# An antibody Fv against a LysR-family helix-turn-helix protein

A tyrosine near the target's C-terminus stood out as the only aromatic residue in a largely helical site of charged, polar and aliphatic side chains. The target was a LysR-family regulatory helix-turn-helix protein from Thermoactinomycetaceae, possibly a single domain of it. All structures and outcomes were computed, and none was confirmed by experiment.

Target sequence: MEIYQLRYFLTIVKCKNFTKAAKQLHITQPALSKQMKCLEEEMRQKLLLRTRKGVQLTPEGKLLKKHAETILMEVEKVNQYIKKESV

Starting Fv: VH: EVQLVESGGGLVQPGGSLRLSCAASGFTDDYAFVHWVRQAPGKGLEWVAKIIPAYGSAYYADSVKGRFTISADTSKNTAYLQMNSLRAEDTAVYYCSRGGSSSSRLLPEYWGQGTLVTVSS VL: DIQMTQSPSSLSASVGDRVTITCRASQDIYNFLAWYQQKPGKAPKLLIYSADSLKSGVPSRFSGSRSGTDFTLTISSLQPEDFATYYCQQNYSNYPYTFGQGTKVEIK

A model of the two together, with the target as the first chain:
């Protein structure tokens, strides 16, 4: 599980659409879809469901969303604590 | 330049609802937090809620959880605070604040002018 | 929640005085502390981030320091425009962020 996969996952959840998420991330939709398939294979669980109303979360996807949000906030804290740039 | 403008404040009865808006202009990092911070008359600052617009990830103070909803529309560069079941203790000036880019994404760095919410019967 | 205990709650000082305001965190927050200045009727203004880093455009008479969970804002030579209320704020916890109760600085 890679940090960039968590960013991709959360972006899809927000956009509710793979094409919109890929555009926001500046990658191709096939590349984004491949990374989510890899993540789901590693977790041995479906995280995302494509429906007529857009992308929905499975129960496992809801759990991942909660933890991914926490993980990415910790990444931002590390950047602020160690990486010191002018504001 | 970054500019934040709040709107939607006013007088409302207890149990009522209001929706605040925070329109941003200038440089915007959708991974920077947008915050709502309030200040009751003559009192200190209280953090209320924050959102990461890029993810829609939202967080709330216990005092407002379940009654307030923060949201963001990145296409309009605008954040919102939907306030329901308002109480007298919610009376305050509500400030919108936004983090900067990179190593300042977490901070309430840029602030709007505030919008007054008065909850009174 | 992380409590930020700020002291004093108010002070009066003369132009040119050295002013010191302190803030204590209820647990280790590393350098995740900011200082804000708020003048009457205005929004807060960020002065110092990461405990001791001065925001661009803030006068050099302002400085911050950290010793463990104790944080200090110092104004080396108080000016008339420094009349304001000052707040510390921690952003170490993911949420909530918490502010100190404020220190009102009055110019004699």
């Amino acid at each position: 599980m890679e940090i960039y996969q968590l960013r991709y996952f959360l972006t899809i959840v927000k956009c509710k659409n793979f094409t919109k998420a890929a555009k926001q991330l500046h990658i191709t939709q096939p590349a984004l879809s491949k990374q989510m398939k890899c993540l789901e294979e590693e977790m041995r669980q479906k995280l995302l469901l494509r429906t007529r109303k857009g992308v929905q979360l499975t129960p496992e996807g809801k759990l991942l969303k909660k933890h991914a949000e926490t993980i990415l906030m910790e990444v931002e804290k590390v950047n602020q604590y160690i990486k010191k740039e002018s504001v | 330049e970054v500019q934040l403008v709040e709107s939607g404040g006013g007088l409302v009865q207890p149990g009522g609802s209001l929706r605040l808006s925070c329109a941003a202009s200038g440089f915007t990092d959708d991974y920077a937090f947008v915050h709502w911070v309030r200040q009751a008359p003559g009192k200190g600052l209280e953090w209320v809620a924050k959102i990461i617009p890029a993810y829609g990830s939202a967080y709330y103070a216990d005092s407002v959880k379940g009654r307030f909803t923060i949201s963001a529309d990145t296409s309009k560069n605008t954040a919102y605070l939907q306030m329901n079941s308002l109480r007298a203790e919610d009376t305050a000036v509500y400030y919108c604040s936004r983090g900067g880019s990179s190593s300042s994404r977490l901070l309430p760095e840029y602030w709007g002018q505030g919008t007054l919410v008065t909850v009174s019967s | 929640d992380i409590q930020m205990t700020q002291s004093p709650s108010s002070l009066s000082a003369s132009v040119g005085d050295r002013v010191t305001i302190t803030c204590r965190a209820s647990q280790d927050i590393y350098n995740f502390l900011a200082w804000y200045q708020q003048k009457p009727g205005k929004a807060p203004k960020l002065l110092i981030y990461s405990a001791d880093s001065l925001k661009s455009g803030v006068p050099s008479r302002f400085s911050g320091s950290r010793s463990g969970t104790d944080f200090t804002l110092t104004i080396s030579s108080l000016q008339p425009e420094d009349f304001a209320t000052y707040y510390c704020q921690q952003n170490y916890s993911n949420y909530p962020y918490t502010f100190g109760q404020g220190t009102k600085v009055e110019i004699k």

Numbering ran sequentially along each chain. The starting heavy chain met target R7, L10, Q24 and the helix from E69 to K77, while the light chain covered M73, K77, Q80, the tyrosine Y81 and the tail ending at V87. Each design was made from, and compared with, the best so far, called the reference.

## CDR-H3 and the light-chain loops

The first design combined heavy-chain D30S and L106G with light-chain N91Y and S93G. L106 had rested against target E76 and K77, N91 and S93 had grazed target Q80 and K77 respectively, and D30 had no stable contact. The design was far inferior by the score and yielded no reliable model of the complex. Glycine may have removed packing and loosened the loops, but no single mutation could be blamed.

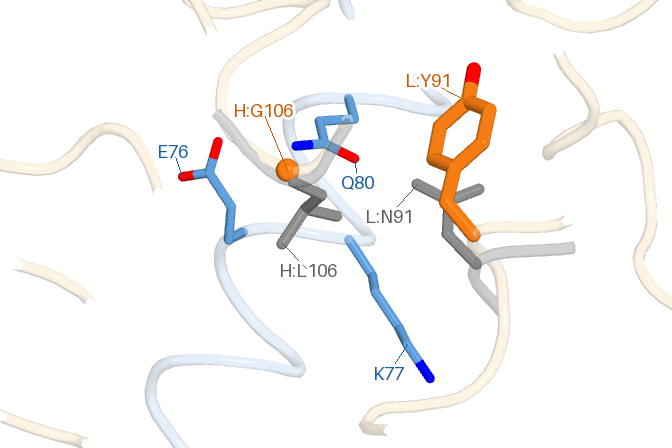
Heavy-chain L106G and light-chain N91Y near target E76, K77 and Q80, with old side chains gray, new ones orange and target residues blue. Each close-up shows one of several predicted models, with close polar atoms joined by dashes; some don't hold up in repeat predictions, and the text doesn't count them.

The second design again replaced the leucine on target E76 and K77, pairing heavy-chain L106G and G56D with light-chain N91F and P96G. G56 had brushed target K14 and N91 target Q80, while P96 had no lasting contact. The set was predicted to diminish binding greatly. D56 packed against K14 and F91 still only grazed Q80, but G106 lost hold of the helix. That loss was a plausible cause, which new hydrogen bonds elsewhere did not offset.

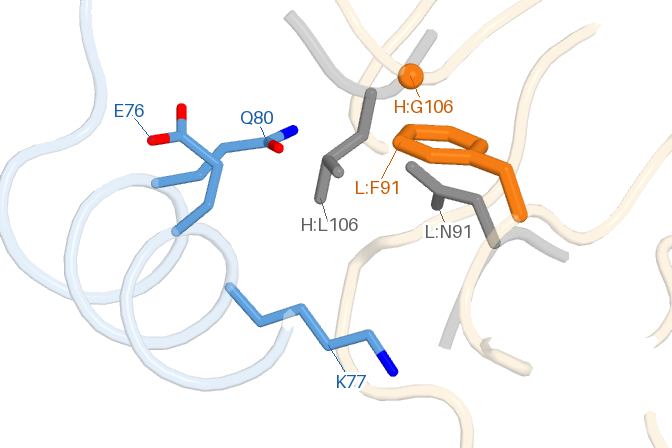
Heavy-chain L106G and light-chain N91F with target E76, K77 and Q80.

The third design carried heavy-chain S103N and L106M and light-chain F32Y. S103 had skimmed target Q80, K83 and E85, L106 lay on target E76 and K77, and F32 on target K77, Q80 and Y81. It was level with the reference by the score. M106 extended to Q80 and Y32 hydrogen-bonded to the K77 backbone, while N103 remained peripheral. Heavy-chain F33 lost target M73, perhaps cancelling these gains.

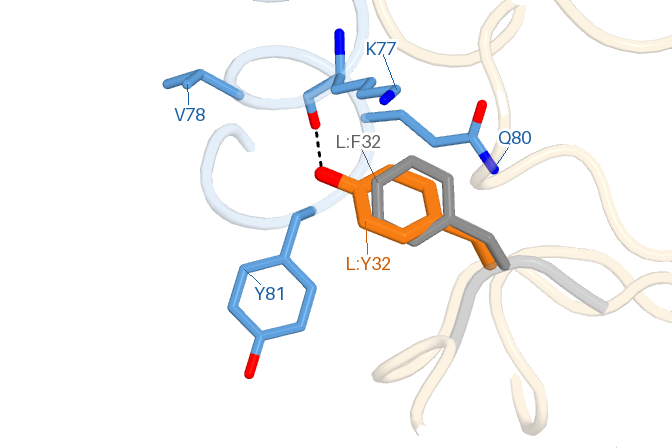
Light-chain F32Y among target K77, V78, Q80 and Y81.

In the fourth design, heavy-chain S102D altered a serine in slight contact with target E76 and K83. Predicted binding hardly moved. The aspartate sat near the like charge of target E85, a repulsion that solvent may have screened. The starting Fv remained the reference.

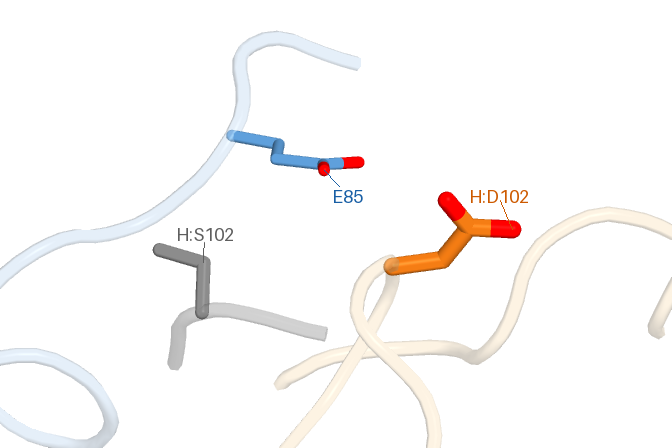
Heavy-chain S102D near target E85, with the old binder laid onto the new pose.

## The helix face around target M73 and E76

The fifth design revisited heavy-chain S103N and L106M and light-chain F32Y, at the positions facing target E76 to E85, and added heavy-chain Y59W, where tyrosine had lain against target M73. It was superior by the score and became the reference. W59 spanned target E69 and M73, N103 hydrogen-bonded to the target K83 backbone, and M106 and Y32 reached Q80 and the K77 backbone as before. Only Y59W distinguished it from the third design, so tryptophan made the difference in this background, probably because its broader ring covered neighbouring turns of the helix.

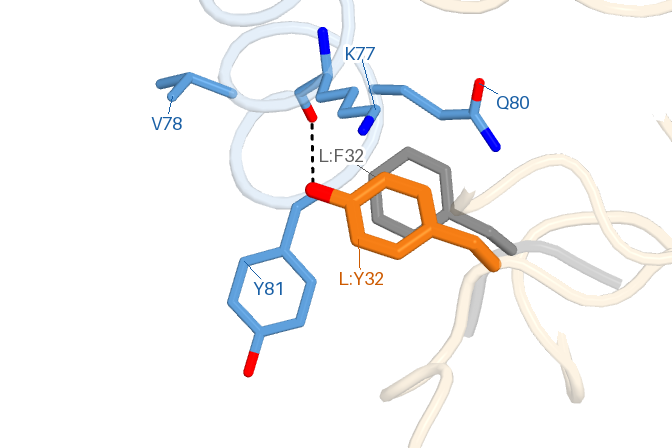
Light-chain F32Y beside target K77, V78, Q80 and Y81.

Heavy-chain F33Y, the sixth design, added a hydroxyl to a ring that by then contacted target M73 and E76. It was predicted to boost binding and was carried forward. Y33 retained only E76, and light-chain N94 switched its hydrogen bond from target K77 to E74. A more polar ring might suit a neighbouring glutamate, but the contacts did not clearly explain the gain.

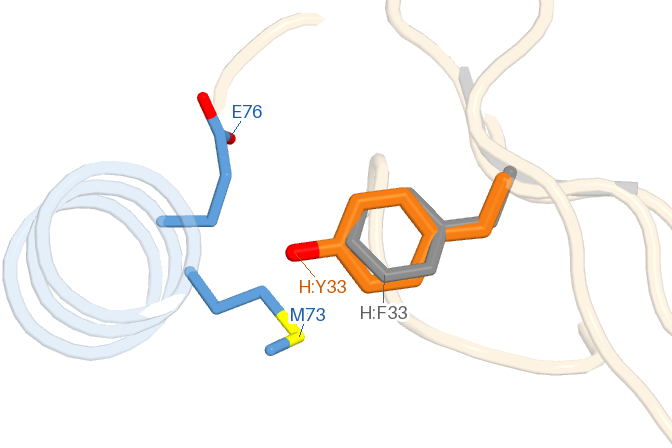
Heavy-chain F33Y with target M73 and E76.

The seventh design introduced heavy-chain S102K where serine lightly touched target E76, N79 and K83. The score was essentially unchanged, and the reference stood. The lysine merely grazed E76. With neither charge making a difference, the position was probably exposed to solvent.

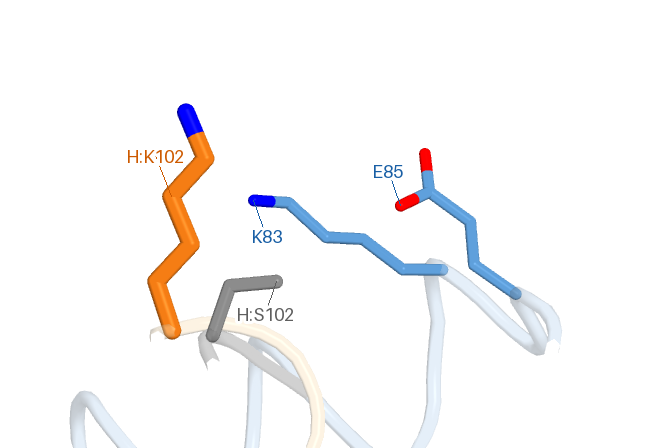
Heavy-chain S102K with target K83 and E85.

The eighth design joined heavy-chain R105Y and M106Q to light-chain S50T. R105 had formed a salt bridge with target E76, M106 had covered target E76, K77 and Q80, and S50 had hydrogen-bonded to Q80. Binding was predicted to diminish sharply. Y105 leaned on E76 without pairing with its charge, Q106 gave up K77 and Q80 while bonding to the target M73 backbone, and T50 had no stable partner. Any of these losses could have contributed.

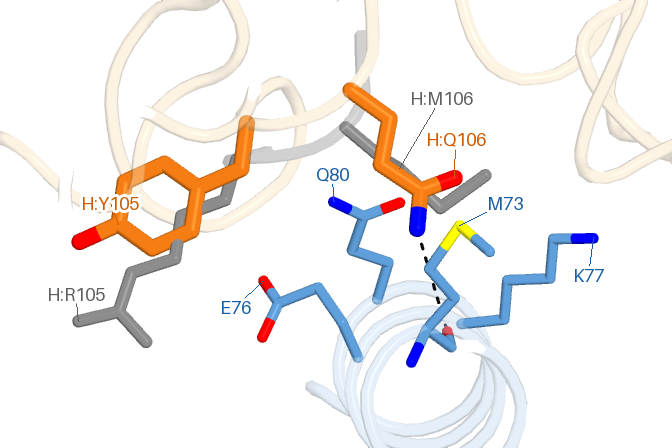
Heavy-chain M106Q and R105Y against target M73, E76, K77 and Q80.

## CDR-H2 and the other heavy-chain loops

The ninth design comprised heavy-chain D30S, G56D and E109I. Of the old residues, only G56 had any steady contact, a faint one with target K14. The combination was superior by the score and became the reference. D56 packed against K14, I109 brushed target V87 and S30 stayed clear, while light-chain Y49 and N91 gained hydrogen bonds to the V87 backbone and target Q80. An acid beside a lysine was chemically reasonable, but its effect was not isolated. D30S and G56D had each appeared in a far inferior design, showing how a grouped result can mislead about its members.

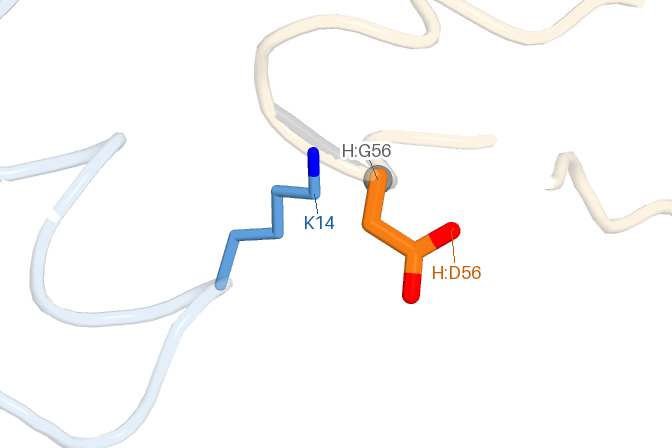
Heavy-chain G56D beside target K14.

In the tenth design, heavy-chain Y55W and S57I accompanied light-chain S50A. Y55 had hydrogen-bonded to target R7 and nestled against R7, L10 and L72, while S57 and S50 had bonded to target E69 and Q80 respectively. It proved much inferior by the score. All these hydrogen bonds disappeared, although W55 bonded to target T11, I57 packed on L10 and E69, and A50 on target Y81 and K84. Heavy-chain D56 and W59 also lost K14 and E69, suggesting that the added bulk displaced the loop.

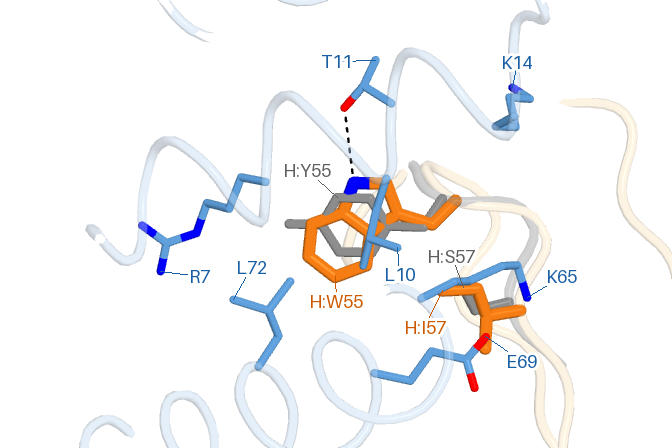
Heavy-chain Y55W and S57I with target R7, L10, T11, K14, E69 and L72.

The eleventh design made heavy-chain S57N, S102L and R105K. In the reference, the serines hydrogen-bonded to target E69 and E85 respectively, and the arginine paired with target E76. A large drop in binding was predicted. Both hydrogen bonds were lost, and K105 scarcely reached E76 despite its positive charge. Arginine's reach and forked tip may have mattered, though the serine mutations could equally have been responsible.

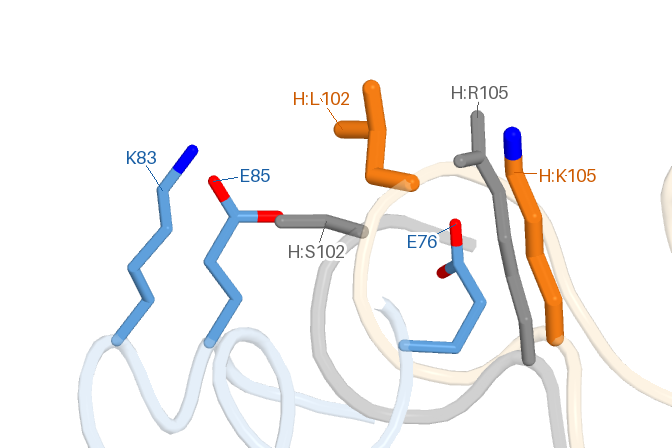
Heavy-chain S102L and R105K near target E76, K83 and E85.

The twelfth design changed only the serine bonded to target E69, through heavy-chain S57Y. By the score it was far inferior. Y57 preserved the hydrogen bond, yet heavy-chain W59 lost E69 and heavy-chain Y33 lost target E76. Crowding was the likely reason, consistent with the poor designs bearing isoleucine or asparagine here, both also larger than serine.

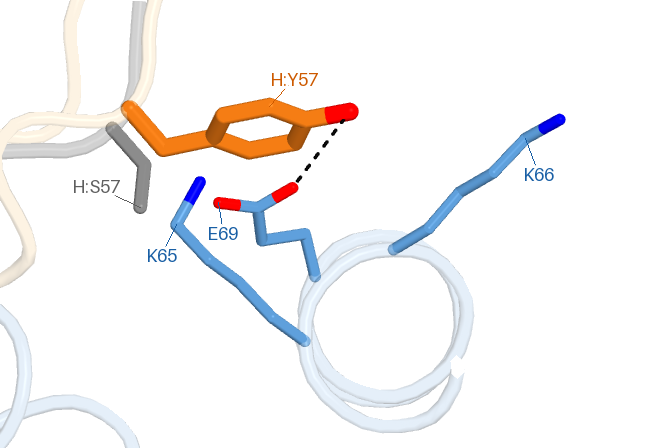
Heavy-chain S57Y with target K65, K66 and E69.

## The light chain around target Y81

Light-chain N31S, the thirteenth design, shortened a residue lying against target Y81. It was predicted neither to boost nor to diminish binding appreciably and was not retained. Serine kept the contact, so the amide appeared dispensable.

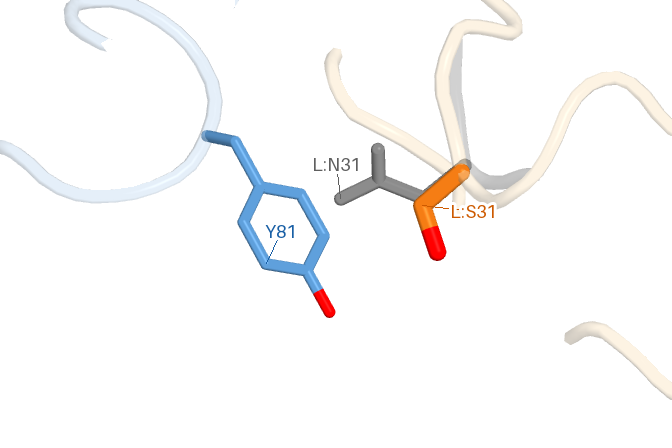
Light-chain N31S beside target Y81.

The fourteenth design brought together heavy-chain L107P and light-chain Y32T and Y92E. L107 had rested on target Q80, both tyrosines had packed on and hydrogen-bonded to target K77, and Y32 had also covered Q80 and target Y81. The result was greatly inferior by the score, and the complex could not be modelled with confidence. Removing the rings probably stripped away packing, and proline may have distorted CDR-H3.

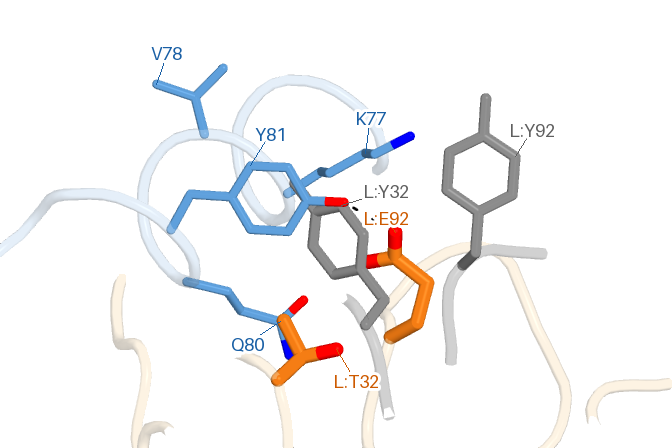
Light-chain Y32T and Y92E with target K77, V78, Q80 and Y81.

In the fifteenth design, light-chain Y32F removed the hydroxyl from the tyrosine bonded to the target K77 backbone. Predicted binding stayed about the same, as did the reference. The hydrogen bond vanished but packing on target K77, Q80 and Y81 persisted, implying that the hydroxyl added little.

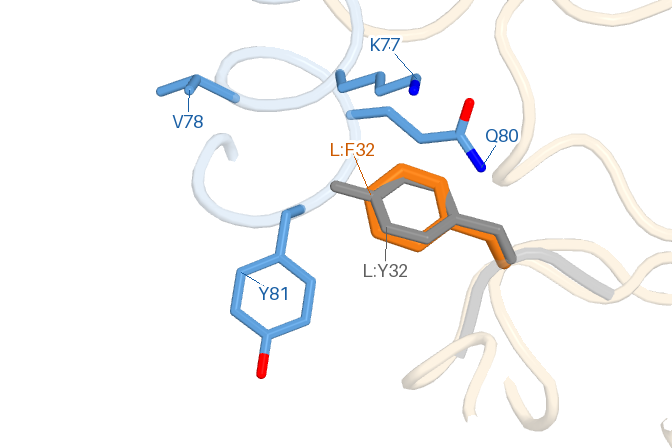
Light-chain Y32F against target K77, V78, Q80 and Y81.

## The interface as a whole

The ninth design was the best overall, far superior to the start by the score and with a confidently predicted interface. It carried heavy-chain D30S, F33Y, G56D, Y59W, S103N, L106M and E109I, together with light-chain F32Y.

Final Fv: VH: EVQLVESGGGLVQPGGSLRLSCAASGFTDSYAYVHWVRQAPGKGLEWVAKIIPAYDSAWYADSVKGRFTISADTSKNTAYLQMNSLRAEDTAVYYCSRGGSSNSRMLPIYWGQGTLVTVSS VL: DIQMTQSPSSLSASVGDRVTITCRASQDIYNYLAWYQQKPGKAPKLLIYSADSLKSGVPSRFSGSRSGTDFTLTISSLQPEDFATYYCQQNYSNYPYTFGQGTKVEIK

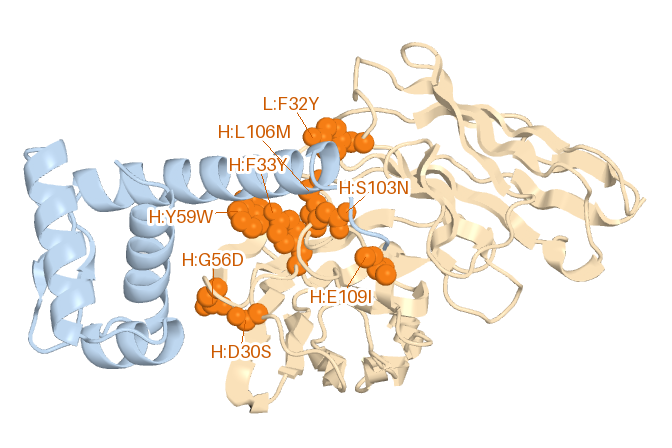
The final complex, with the target pale blue, the binder pale orange and side chains differing from the start as orange spheres.

The predictions favored broad coverage of the target helix from E69 to Y81. The clearest preferences were for heavy-chain tryptophan at 59, across target E69 and M73, tyrosine at 33, beside target E76, and a small serine at 57, bonded to E69. Grouped mutations gave weaker support to heavy-chain Y55 against target R7, L10 and L72, D56 beside target K14, R105 paired with E76, and leucine or methionine at 106 over E76 and K77. On the light chain, either phenylalanine or tyrosine served at 32 against target K77, Q80 and Y81, with Y92 and S50 adding hydrogen bonds nearby.

Light-chain position 31 tolerated serine, and heavy-chain position 102 either charge. The predictions argued against bulk at heavy-chain 57 and, less directly, against glycine or glutamine at heavy-chain 106, replacing heavy-chain R105, or removing the light-chain rings around target K77.